Q: The target is bacterial integration host factor subunit beta.

Target sequence: MIKNDISIILERKANFGRAKSVLMIETILESMKKALLKGEKIEIRGFGSFRVVPKKSGYGRDIRRNKQIPISGGKRVKFRAGLDFKRQLKKQSME

Starting minibinder: SSKEGFEKGREIGLEAFKDRPEIVEQVLKVRPEDVKRLWKILSENLKKAGLELSEEEQYGMAFVGIIILGALGLKLIEKKLKKKNQ

Here is the predicted structure of the unmutated complex.
């Protein structure tokens, strides 16, 4: 939902074509995913910070390197929320 | 220029999340330093995708990246809060 909403707004506000707007949003998402997967931490003051850590749910062996590797091959995003952001979320849930 | 890009990105964020006032509050707190840092992460990949953006557009897109991360963080926080209130 967020990706589609931003794509529509970008198309209208930045006067890009639909295909270009979608490509830009996808490129931004991929860029952030690539940075996180490389071990970079993305910090946004007021919101929090994001890191990617490997899952520990299982292991396989890498025969070429004689090392254990996660069987799922999955990674997960670890988000550390800023305190102010958490307060805002609690207030909104009370309506 | 860069100031105009920042303001345009902020306007896009406010419009995208008009139904989520908790995100709107955080969008208003985003600083130019946060946008510049994310732009450095994005610029190489935007160039590789063949997207030639003006300085204004680059800052706007970096702000959009921040907004997307904030929304993802919100979803993660809401899941945790729901569990605790359960």
């Amino acid at each position: 939902m967020i990706k589609n909403d931003i794509s529509i707004i970008l198309e209208r506000k930045a006067n890009f074509g639909r295909a270009k707007s979608v490509l830009m949003i996808e490129t931004i998402l991929e860029s952030m995913k690539k940075a996180l997967l490389k071990g970079e931490k993305i910090e946004i003051r007021g919101f929090g910070s994001f890191r990617v850590v490997p899952k520990k749910s299982g292991y396989g062996r890498d025969i070429r390197r004689n090392k254990q590797i996660p069987i799922s091959g999955g990674k997960r995003v670890k988000f550390r929320a800023g305190l102010d952001f958490k307060r805002q979320l609690k207030k909104q849930s009370m309506e | 220029s860069s100031k105009e890009g920042f303001e345009k990105g902020r306007e896009i964020g406010l419009e995208a999340f008009k139904d989520r006032p908790e995100i709107v509050e955080q969008v208003l707190k985003v600083r130019p330093e946060d946008v510049k840092r994310l732009w450095k992460i994005l610029s190489e990949n935007l160039k590789k995708a063949g997207l030639e953006l003006s300085e204004e557009e680059q800052y706007g897109m970096a702000f959009v990246g921040i907004i997307i991360l904030g929304a993802l963080g919100l979803k993660l926080i809401e899941k945790k809060l729901k569990k605790k209130n359960q």

A: Every structure and outcome here is a model's prediction, not an experimental measurement.

Q: How would you describe the impact of I41K on binding?

A: Negligible, by prediction. In binder helix 3, Ile41 rests against target Ile42, whereas lysine forms a salt bridge with target Glu40. One interaction may offset the other. The starting design remains the reference.

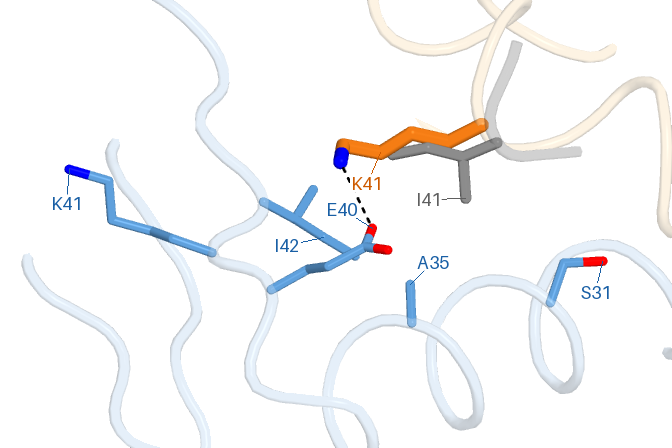
I41K, with the old side chain gray, the new one orange, and target residues, including Glu40 and Ile42, blue. The close-ups each come from a single predicted structure, whose polar contacts are dashed; the text counts only contacts that most of the models share.

Q: What happens to binding in the D34N variant?

A: It is predicted to go down. Asp34, in binder helix 3, grazes target Arg45. Losing its negative charge may remove an attraction, but the variant cannot be reliably placed on the target, so the cause is uncertain. Asp34 stays.

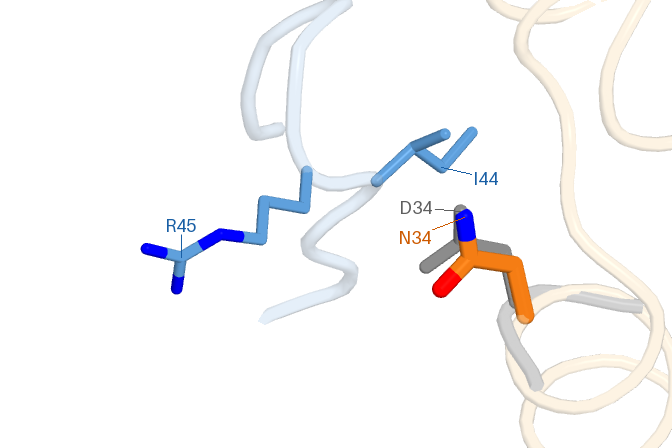
D34N with target Ile44 and Arg45.

Q: For binding, is I23L an upgrade or a downgrade?

A: A predicted upgrade. In binder helix 2, Ile23 only brushes target Phe47, while leucine settles against target Phe85. Moving the side chain's branch outward may suit this aromatic patch, although binder Ile77 loses contact with target Ala81. This variant becomes the reference.

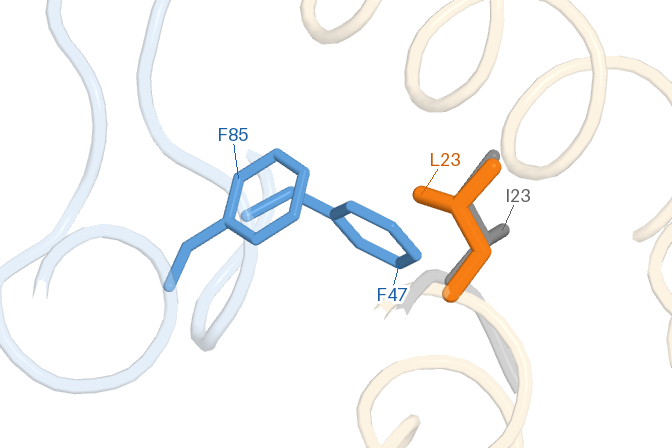
I23L with target Phe47 and Phe85.

Q: Does K29R bind more tightly or more loosely than the reference?

A: Neither; modelled binding is about the same. Lys29, in binder helix 2, skims target Asp84. Arginine keeps the charge and also reaches target Gln88, again lightly. Binder Asp34 gains a hydrogen bond to the backbone of target Arg45, without evident benefit. Lys29 stays.

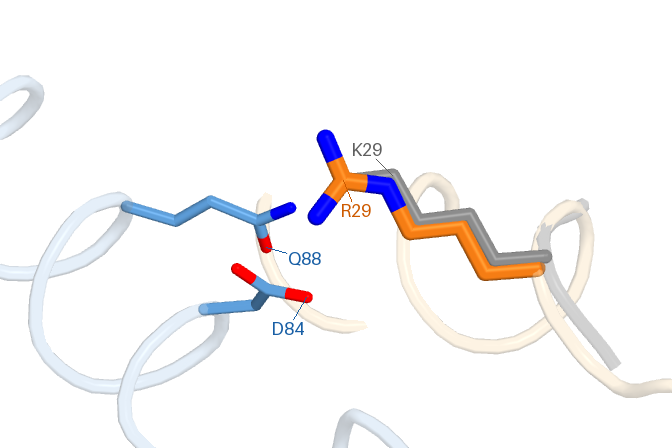
K29R with target Asp84 and Gln88.

Q: What impact does L81V have?

A: A negligible one on predicted binding. At this position in binder helix 4, neither leucine nor valine keeps in contact with the target, which probably explains the result. Leu81 stays.

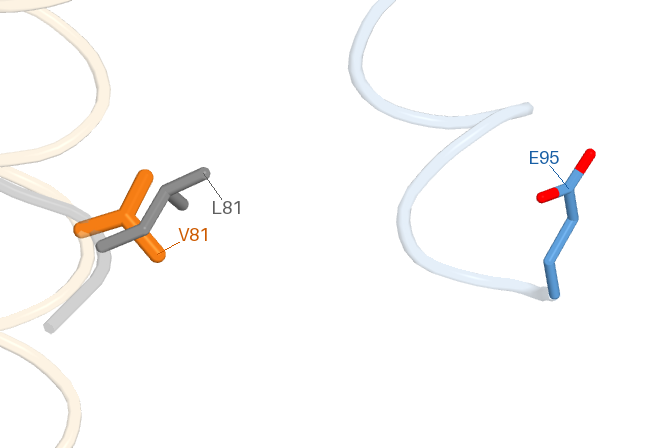
L81V with target Glu95.

Q: What happens to binding with V64I?

A: It is expected to drop. Val64, in binder helix 4, lies against target Ile28. The larger isoleucine also meets target Leu10, and binder Gln26 gains a hydrogen bond to target Gln88. These added contacts do not explain the decline. Val64 stays.

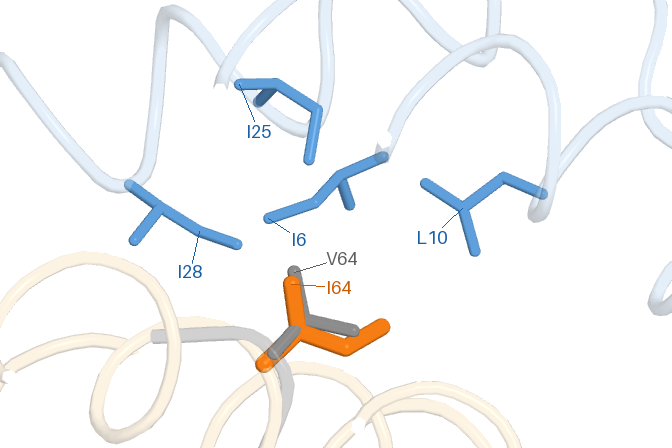
V64I with target Ile6, Leu10, Ile25 and Ile28.

Q: Is G60I a step up or down?

A: A step up in computed binding. Gly60, in binder helix 4, has no lasting target contact, while isoleucine lightly touches target Leu10 and Ala14. Binder Leu23 now meets target Phe47, and binder Ile41 and Leu42 meet target Met32, though binder Leu51 and Met61 lose target Lys20 and Leu10, respectively. Replacing flexible glycine may steady the helix and cover a nonpolar patch. G60I joins I23L in the reference.

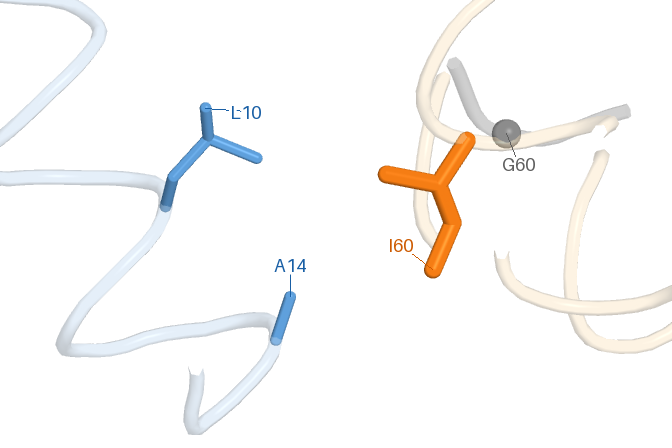
G60I with target Leu10 and Ala14.

Q: Does I60K tighten or loosen binding?

A: It loosens it, in the prediction. Where isoleucine makes glancing contact, lysine leans on target Ala14 and hydrogen-bonds to the backbone of target Lys13. Among other shifts, binder Leu38 and Ile41 lose target Met32. A charged side chain may suit this spot less well and alter how the binder sits. Ile60 stays.

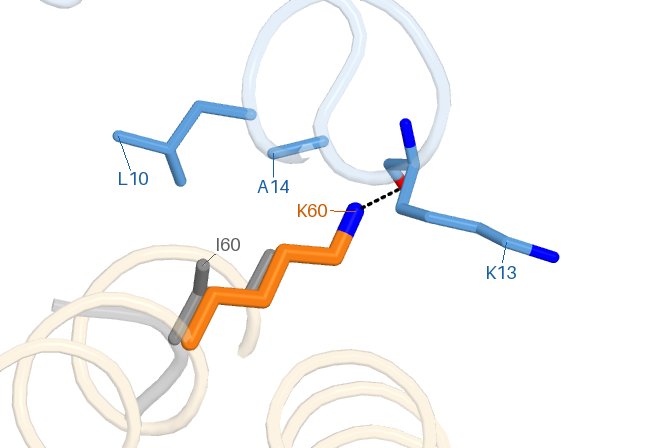
I60K with target Leu10, Lys13 and Ala14.

Q: How would you describe the effect of G70M?

A: Strongly positive for predicted binding. Gly70, in binder helix 4, scarcely reaches target Ile44 and Phe47, but methionine nestles against both. Its long, flexible, nonpolar side chain probably fills a hydrophobic gap. Hydrogen bonds also appear from binder Gln26 to target Gln88 and from the backbone of binder Leu42 to target Ser31, while some packing is lost, including binder Leu23 against target Phe47. The reference now includes G70M.

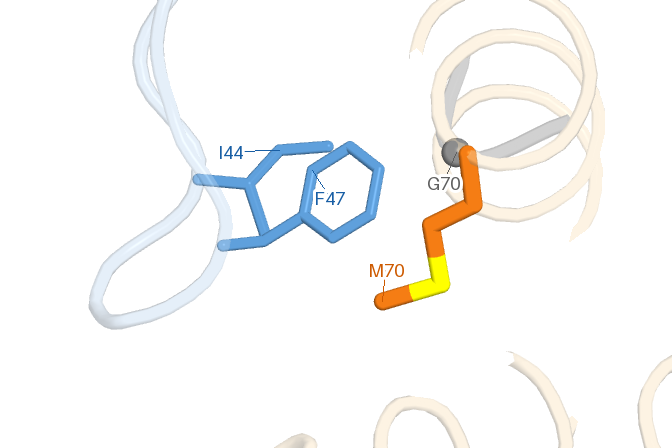
G70M with target Ile44 and Phe47.

Q: What happens to binding in the E15D trial?

A: It is predicted to stay put. Glu15, in binder helix 1, lies against target Ile9 and forms salt bridges with target Arg12 and Lys13. The shorter aspartate packs against Ile9 and Lys13 without those bridges, suggesting that they add little overall. Glu15 stays.

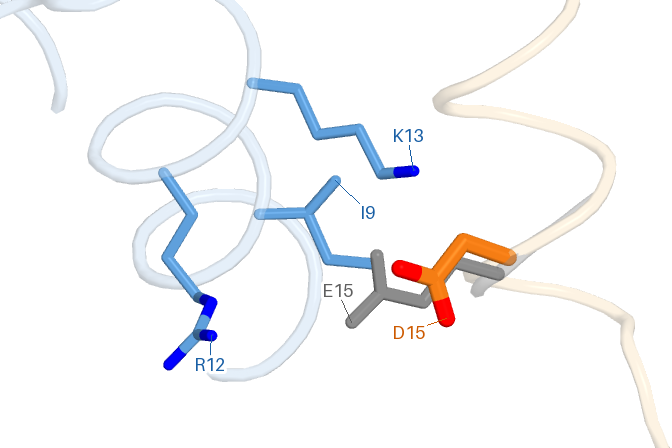
E15D with target Ile9, Arg12 and Lys13.

Q: Is L74F an upgrade or a downgrade?

A: Neither; the prediction is a sideways move. In binder helix 4, Leu74 contacts target Phe85, while phenylalanine contacts target Leu89, plausibly an even hydrophobic trade. Target Arg45 gains a salt bridge with binder Asp34 and is no longer near the positive binder Arg37, to no clear advantage. Leu74 stays.

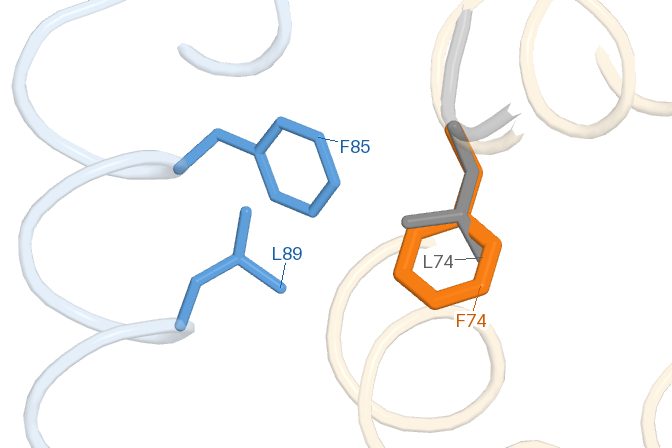
L74F with target Phe85 and Leu89.

Q: Does E15F bind more tightly or more loosely than the reference?

A: It is modelled to bind about as well. Phenylalanine gives up glutamate's salt bridges and rests against target Ile9 and Lys13. Binder Glu11 now pairs with that lysine, perhaps compensating. Glu15 is retained.

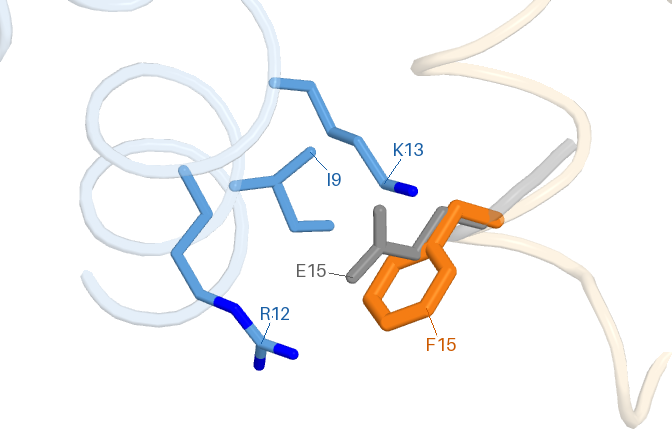
E15F with target Ile9, Arg12 and Lys13.

Q: What is the impact of A71L?

A: The expected effect on binding is negligible. Ala71, in binder helix 4, already contacts target Ile2, and leucine does the same. Binder Ile68 picks up target Met32, but the extra bulk finds no new partner of its own. Ala71 stays.

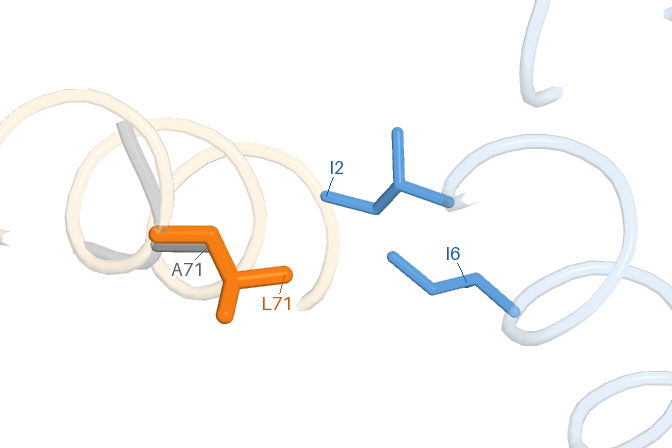
A71L with target Ile2 and Ile6.

Q: What happens to binding with A71T?

A: It holds level in the prediction. Threonine keeps alanine's contact with target Ile2, so a small polar group seems tolerable here. Binder Ile68 gains target Met32, while binder Leu74 loses target Phe85. The reference is unchanged.

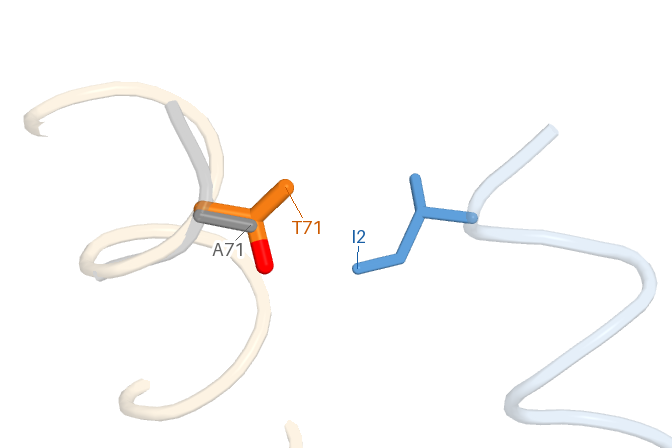
A71T with target Ile2.

Q: Is K8D a step up or down?

A: A sideways step in computed binding. Lys8, in binder helix 1, only grazes target Lys13. Reversing the charge could create an attraction, but aspartate makes no persistent contact, perhaps being too short. Lys8 stays.

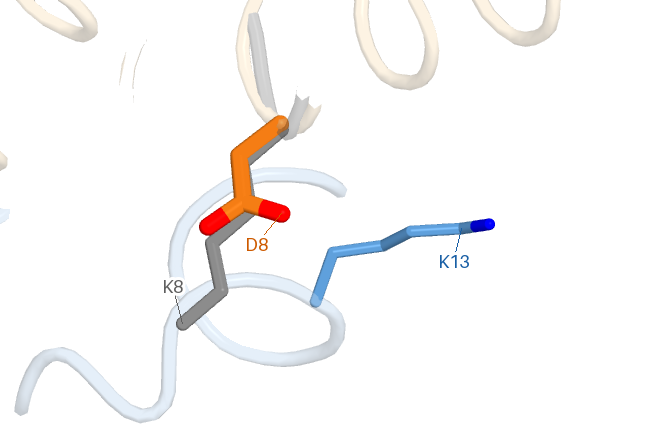
K8D with target Lys13.

Q: Does E15I tighten or loosen binding?

A: Neither; predicted binding is similar. Isoleucine sits against target Ile9 and Lys13 without glutamate's salt bridges. Binder Glu11 pairs with that lysine as binder Ile12 loses contact with it. Every side chain tried here reaches target Ile9, which may matter more than charge. Glu15 stays.

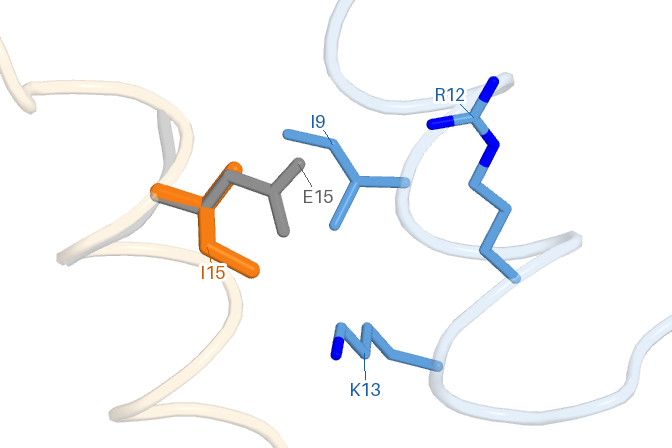
E15I with target Ile9, Arg12 and Lys13.

Q: Which design is best overall?

A: The one carrying the changes I23L/G60I/G70M, predicted to bind far better than the start, with a confidently modelled interface.

Its sequence: SSKEGFEKGREIGLEAFKDRPELVEQVLKVRPEDVKRLWKILSENLKKAGLELSEEEQYIMAFVGIIILMALGLKLIEKKLKKKNQ

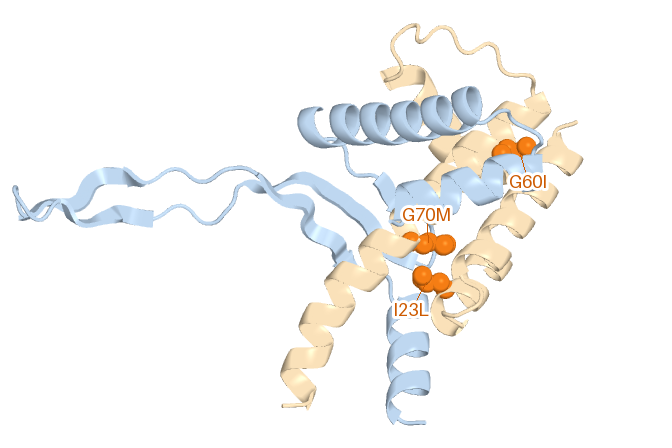
The whole complex, target pale blue and binder pale orange, with the I23L/G60I/G70M side chains as orange spheres.

Q: What does this target want from a binder?

A: The predictions favor nonpolar coverage, chiefly from binder helix 4. They prefer Met70 against target Ile44 and Phe47, and Ile60 beside target Ala14, over glycine at either position. Binder Met61, Val64 and Ile68 cover the target's helices, while binder Leu69, Leu72, Leu76 and Ile77 cover Phe50 and Phe79 in its strands. In binder helix 2, leucine is favored at position 23, against target Phe85.

Polar contacts accompany this core, including binder Gln26 with target Asp84 and Gln88, and binder Asn45 with target Lys38. Binder positions 15 and 71 accept varied side chains, and a new salt bridge alone promises no gain. The predictions argue against lysine at binder position 60, enlarging binder Val64 to isoleucine, and neutralizing binder Asp34 to asparagine near target Arg45.